# Minibinder substitutions against a DUF4251 domain

This site posed a problem of mixed chemistry: a binder had to cover exposed aromatic and aliphatic side chains while accommodating the polar and charged groups interspersed among them. The target was a DUF4251 domain-containing protein from Weeksellaceae, and the site lay across its β-strands and adjoining loops.

Target sequence: MNYFKHLFSLLFIFVAFNLFGQDFHTANIKVDYEQETGTLNISARTFTPHLEKAVGSDVGNKSGFENKLKAYVNDNVDVKINGKSLGTSYYGYQVNDKSTRIFFKYENISDINSIEVKASLLTDIFTDQQNIVTFDIKNKKNTIVLTNKNTVAKMSL

Starting 84-residue minibinder: GLTMKEIKEKVIKALKDNFDKMNDEQKKGAERIIKFLEESKEGDSLDLFLFKAESYIALQLAAIQNGPSLSELVDFLDEVHDNF

Predicted starting complex, target first:
Amino acid sequence: MNYFKHLFSLLFIFVAFNLFGQDFHTANIKVDYEQETGTLNISARTFTPHLEKAVGSDVGNKSGFENKLKAYVNDNVDVKINGKSLGTSYYGYQVNDKSTRIFFKYENISDINSIEVKASLLTDIFTDQQNIVTFDIKNKKNTIVLTNKNTVAKMSL
Amino acid sequence: GLTMKEIKEKVIKALKDNFDKMNDEQKKGAERIIKFLEESKEGDSLDLFLFKAESYIALQLAAIQNGPSLSELVDFLDEVHDNF
């Protein structure tokens, strides 16, 4: 039996499993400013099994999960507006079958001339993680892909 | 709400209806998205389908400097997901 045939078979199985299993290493991050209320909303939609791995808790362990989630996002999410760092401002989370959405809310934002969003979620467990940040602020939209080599998305207005 | 089939049909129709407004790079992105949607597996739950579709379209949007119809599709998928 050819040794290389076994190696190629294992590689094919691994790739196929990654294509159809939990191998889609992305998070979808939306940054939305409600100018009328001065509220900046950020949501991060993640694949739940990946988030559980990074947080170190199952979503079924509700309050235990949320406590660890808060600590995790505090290390991995930060917002700077008009040159001032505002921190993480965790607001909550929601589990929808296979995905989990994490919410951040910043109030009393009278105007935005520049914004920087740090989002290093899941880059600690996947070297190929892509955190896709979409800004929607004052009718200006922009989409930026963050990686473990560049974890900060910036937009000037 | 909308079924997976209805969502695919709406997205594919929106892309095709806007081909005339797209440059060559945007058309290539739209064609990749259509192929992705037509080839998506029946085994995925609606939630997993929406997660993958939003990610894939947003990656194309970032790669091709954003066409208006791609950004609207990301918003559409996110809105459908919010009402789950």

Binder helix 3 lay across target F24, F47 and I132, while acidic residues on helix 4 met target lysines and arginines. All structures and binding outcomes here were predicted in silico by a model, not measured. Each variant was made from and compared with the working design, the best so far. Substituted residues are always the binder's.

## 1. S55→F and F84→H

This pair was predicted to impair binding severely, and no reliable pose emerged. S55 had packed against target F24 and T26 and hydrogen-bonded to T26 and N28. Phenylalanine adds bulk and lacks the hydroxyl, making it a likelier cause than the change at F84, which only grazed target N96.

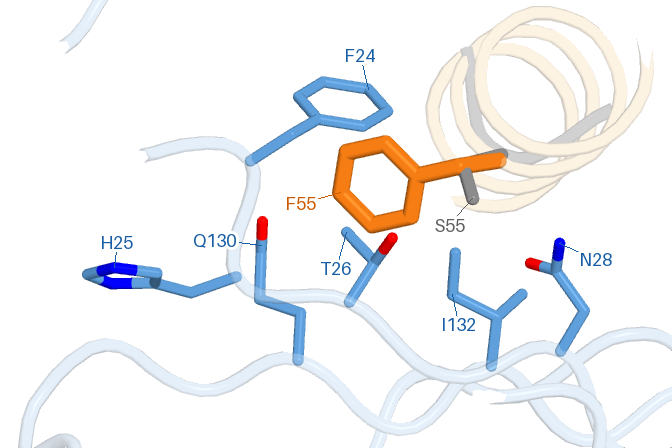
S55→F overlaid on the earlier pose near target F24, T26 and N28, with the old side chain gray, the new one orange and target residues blue. Each close-up shows one of several predicted models, with close polar atoms joined by dashes; the text counts only contacts that most of the models share.

## 2. K52→Q and E54→L

The variant was a far poorer predicted binder and could not be placed with confidence. K52 had rested on target F24, and E54 on target N28. Leucine offers that amide no polar partner, although the two effects could not be separated.

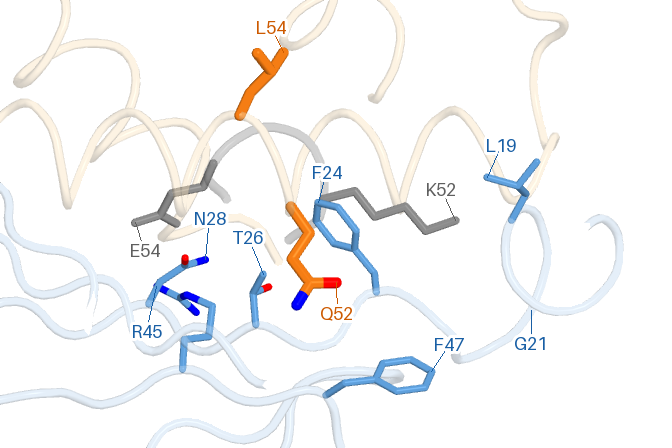
K52→Q and E54→L overlaid on the earlier pose near target F24, N28 and R45.

## 3. E54→F and L59→V

These substitutions underperformed badly in silico, leaving the pose uncertain. L59 had packed against target I132 and V145, which the shorter valine may have struggled to reach. Position 54 again lost its polar group beside target N28.

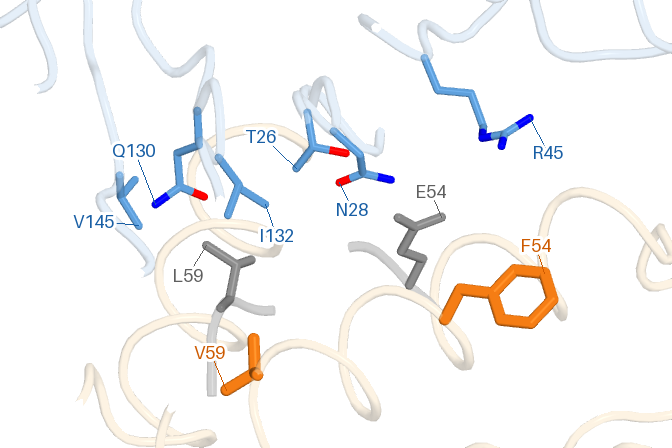
E54→F and L59→V overlaid on the earlier pose near target N28, I132 and V145.

## 4. F51→R and E54→N

The combination was predicted to be deleterious, with no dependable binding mode. F51 had covered target R45, T46 and F47. Arginine would replace that aromatic surface with a positive charge near R45, while asparagine would shorten and neutralize the side chain touching target N28.

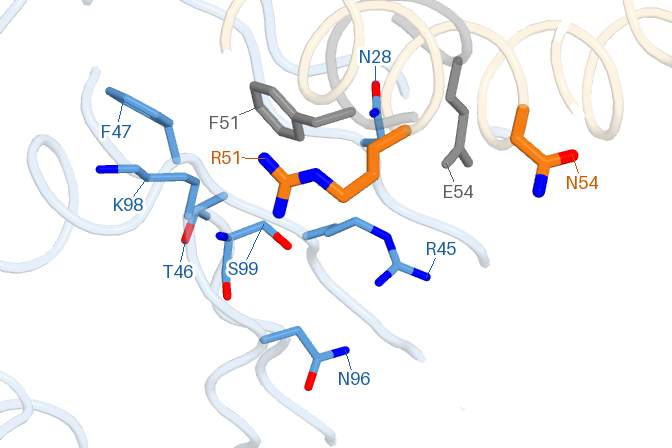
F51→R and E54→N overlaid on the earlier pose near target N28, R45 and F47.

## 5. L59→H and A62→L

Predicted binding was greatly impaired, and the placement became unreliable. Histidine brought a polar ring to the position facing hydrophobic target I132 and V145. Leucine added branched bulk where A62 had sat against target T143. Either could have disturbed the fit.

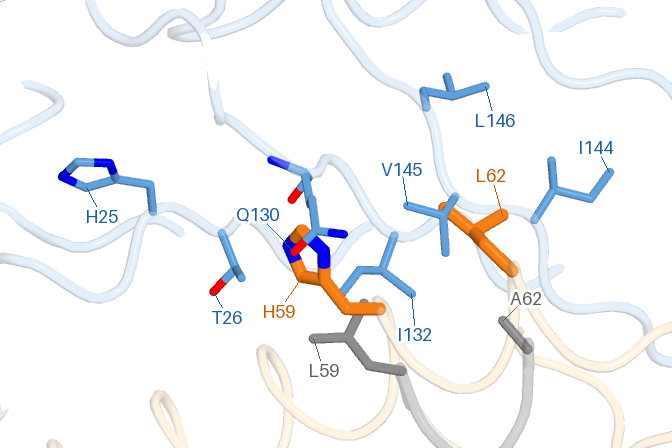
L59→H and A62→L overlaid on the earlier pose near target Q130, I132 and V145.

## 6. K52→E and A62→L

This was a much poorer predicted binder, without a trustworthy pose. It reversed the charge beside target F24 and again put leucine against target T143. The recurrence cast suspicion on A62→L, though it was never tested alone.

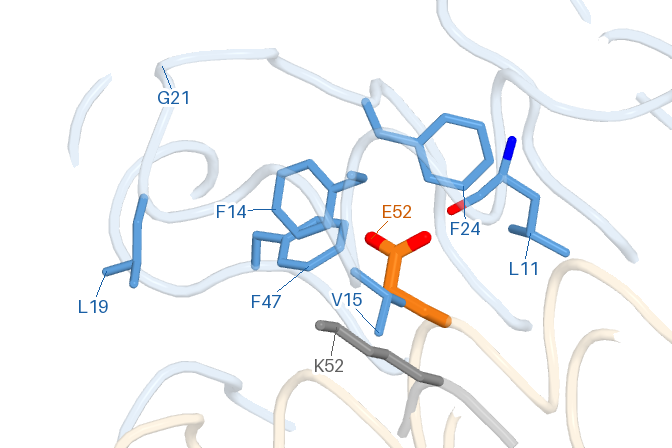
K52→E near target L19, F24 and F47.

## 7. A62→E and N66→D

The pair was predicted to be neutral, so the working design was retained. E62 packed on target V145 instead of T143, and D66 lost the faint contact N66 had made with target N142 and T143. Elsewhere, binder L59 gained target Q130, while binder D47 lost its hydrogen bond to the target K98 backbone. Position 62 could therefore accept a larger side chain, at least a flexible, polar one.

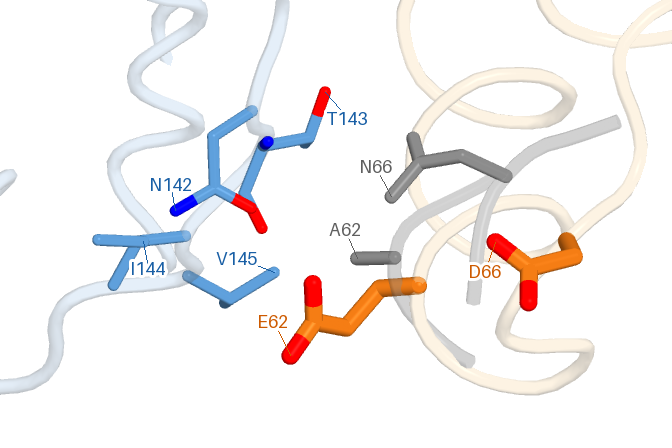
A62→E and N66→D near target N142, T143 and V145.

## 8. S45→A, L59→Y and L61→E

The variant underperformed in silico and had no well-defined pose. Alanine removed the hydroxyl that had hydrogen-bonded to target D97. Tyrosine enlarged the side chain against target I132 and V145, and glutamate put a charge where L61 had packed on target T143. Any of these could have contributed.

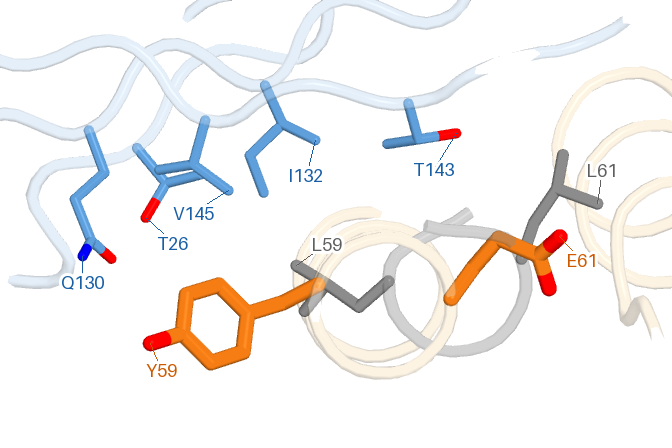
L59→Y and L61→E near target I132, T143 and V145.

## 9. K52→V, A62→R and S71→D

Together these were predicted to be strongly deleterious, and the binder's position was unresolved. Valine shortened the reach toward target F24, and arginine put a long cation beside target T143. S71 had only brushed target K141, so any attraction from aspartate apparently did not compensate.

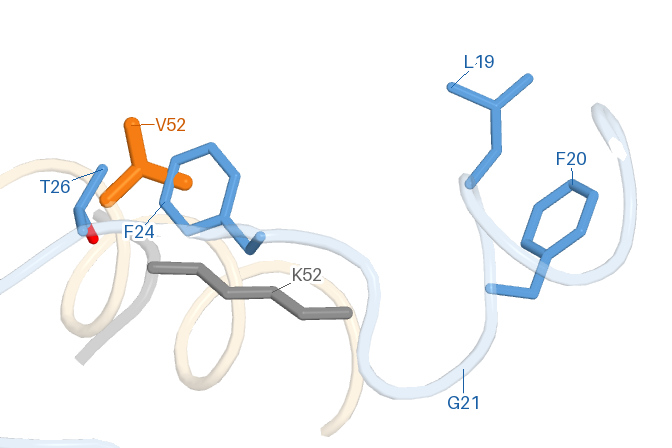
K52→V overlaid on the earlier pose near target F20, F24 and T26.

## 10. S71→N and F84→V

This variant performed about as well as the working design in silico and was not kept. N71 packed against target K141, which serine had hardly reached, and V84 stayed as marginal to target N96 as phenylalanine had been. Both positions appeared peripheral in this pose.

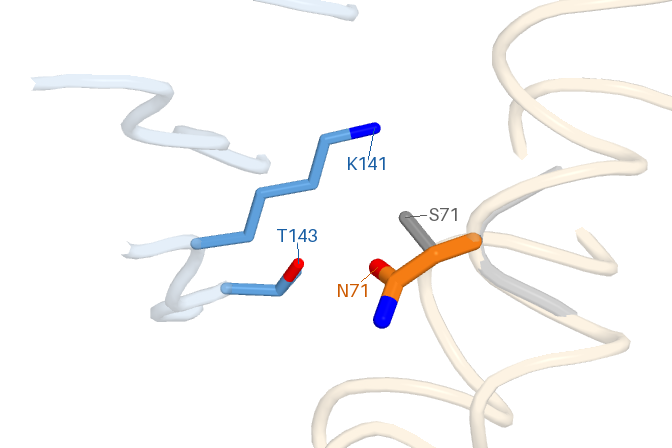
S71→N near target K141 and T143, with the old binder overlaid on the new pose.

## 11. D78→V and F84→Y

The result was a poorer predicted binder of uncertain placement. D78 had packed on target K30 and formed salt bridges with target R45 and R101, which valine cannot do. Since position 84 had tolerated valine, the lost carboxylate seemed the likelier cause.

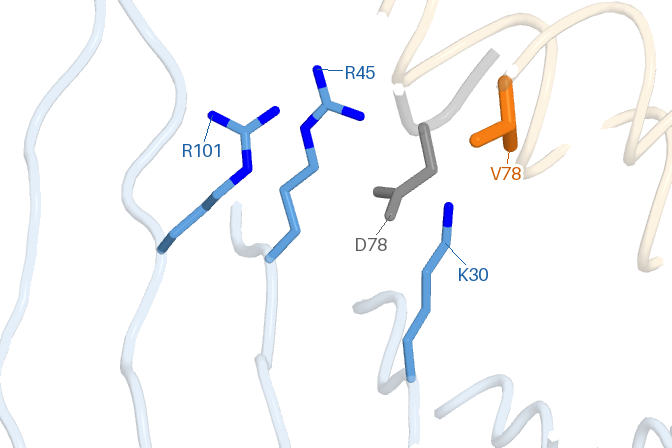
D78→V near target K30, R45 and R101.

## 12. S45→K, D75→K and D82→W

These changes were predicted to impair binding heavily, yielding no credible pose. D75 had paired with target K30 and K141, and D82 with target R45 and R101. Removing both acids and introducing lysine probably made helix 4 a poor match for that basic surface. The S45 hydroxyl that had bonded to target D97 was also gone.

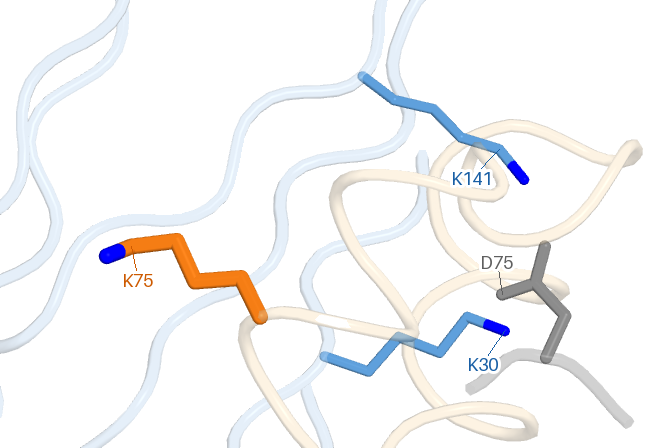
D75→K overlaid on the earlier pose near target K30 and K141.

## 13. K52→I and D75→W

The pair was deleterious in the prediction, and its pose was doubtful. Tryptophan could not preserve the D75 salt bridges to target K30 and K141. Isoleucine might seem suited to target F24, but added hydrophobicity brought no net benefit here.

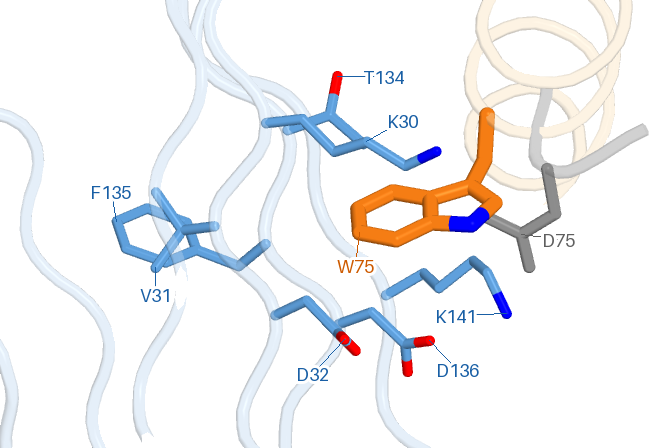
D75→W near target K30, T134 and K141.

## 14. D47→R and N66→S

This variant underperformed in silico, with no convincing placement. D47 had hydrogen-bonded to target S99 and the backbone of K98 and S99, despite lying near the like charge of target D97. Arginine might relieve that repulsion, but its side chain cannot replace a carboxylate as an acceptor. N66 had had little contact to lose.

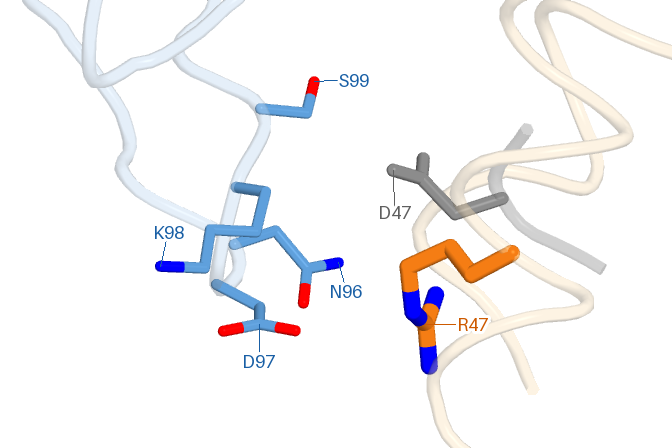
D47→R near target D97, K98 and S99.

## 15. L48→K and K52→E

This pair was predicted to improve binding and became the working design. K48 preserved leucine's packing on target F47 and K98, presumably through its methylene chain, and added a salt bridge to target D23. E52 still packed on target F24, although close to the like charge of D23.

Binder D47 gained a salt bridge to target R45 as binder D78 lost its own, and D47 no longer lay unfavorably near target D97. Neither substitution was isolated, but the result pointed further toward A62→L as the problem in variant 6.

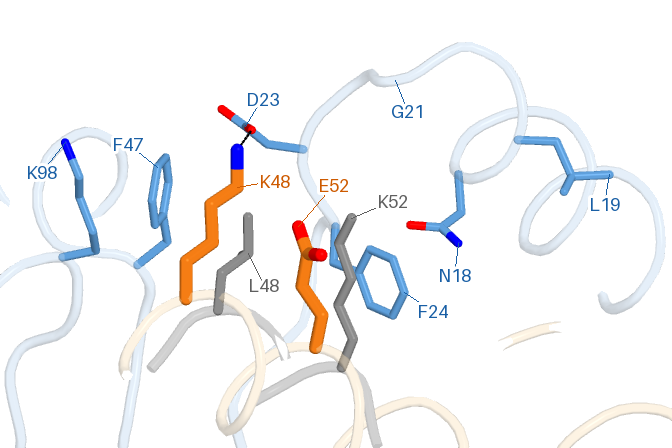
L48→K and K52→E near target D23, F24, F47 and K98.

## 16. R32→Q, A63→S and H81→L

The variant was a far poorer predicted binder, and its pose shifted. H81 had packed against and hydrogen-bonded to target R45, whereas L81 made no persistent contact. The binder F51 backbone also lost a hydrogen bond to target N28. Positions 32 and 63 had no lasting target contact before or after, making H81→L the main suspect.

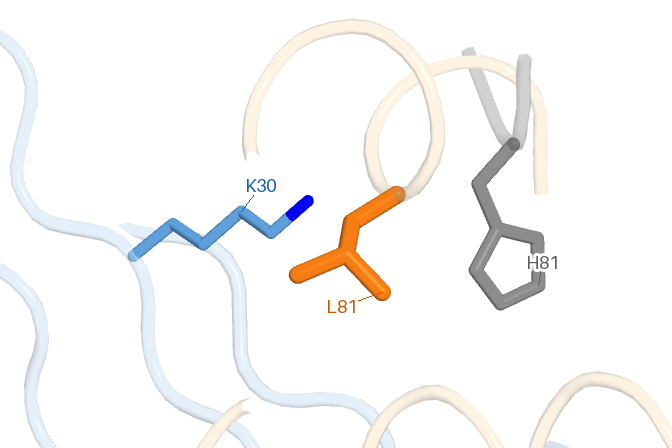
H81→L near target K30, with the old binder overlaid on the new pose.

## 17. K28→E, G67→D and V74→E

This variant greatly outperformed the working design in silico and replaced it. None of these positions touched the target steadily before or after, so their own contacts did not explain the gain. The added negative charge may have suited the basic site.

The pose shifted: binder E54 gained a salt bridge to target R45, Q65 a hydrogen bond to target N142, and F51 packing on target S99. Losses included the salt bridge between binder K48 and target D23.

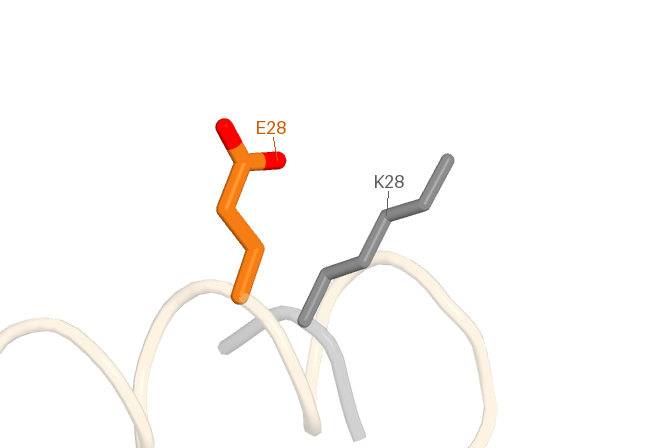
K28→E with the old binder overlaid on the new pose and no target residue close enough to draw.

## The final design

Variant 17 was the best overall, a far better predicted binder than the start, with a confidently modelled interface. It carried K28→E, L48→K, K52→E, G67→D and V74→E.

Final sequence: GLTMKEIKEKVIKALKDNFDKMNDEQKEGAERIIKFLEESKEGDSLDKFLFEAESYIALQLAAIQNDPSLSELEDFLDEVHDNF

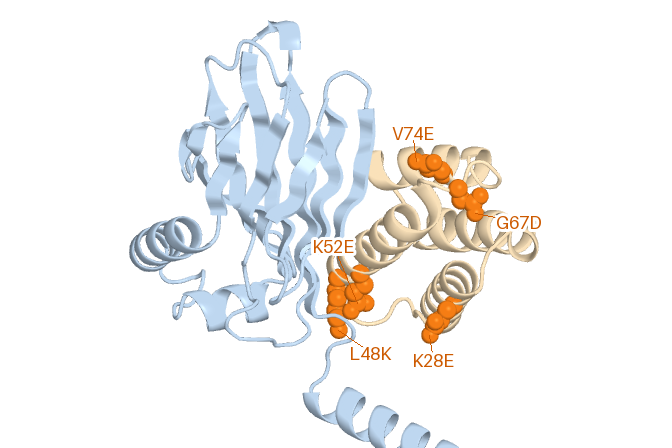
The final complex, with the target pale blue, the binder pale orange and side chains that differ from the start as orange spheres.

## What the predictions favor

Binder helix 3 carried most of the interface. The predictions favored an aromatic F51 over target R45 and F47, a small hydroxyl at S55 for target T26 and N28, and an aliphatic L59 against target F24, I132 and V145. Around these, they favored carboxylates at D47, for target R45 and S99, and E54, for target K30 and R45. K48 and E52 worked as a pair, packing on target F47 and F24 respectively, and Q65 supplied an amide for target N142.

Helix 4 appeared to need acidic and polar residues, though its partners depended on the pose. In the final model, D82 paired with target K141 and H81 packed on target K30 and T134, while D75 and D78 had lost their original salt bridges.

The predictions argued against bulk at binder position 55, leucine or arginine at 62, replacing F51, L59 or H81, and removing the acids at 47, 54, 75, 78 or 82. Because every substitution came with others, these preferences remain inferences.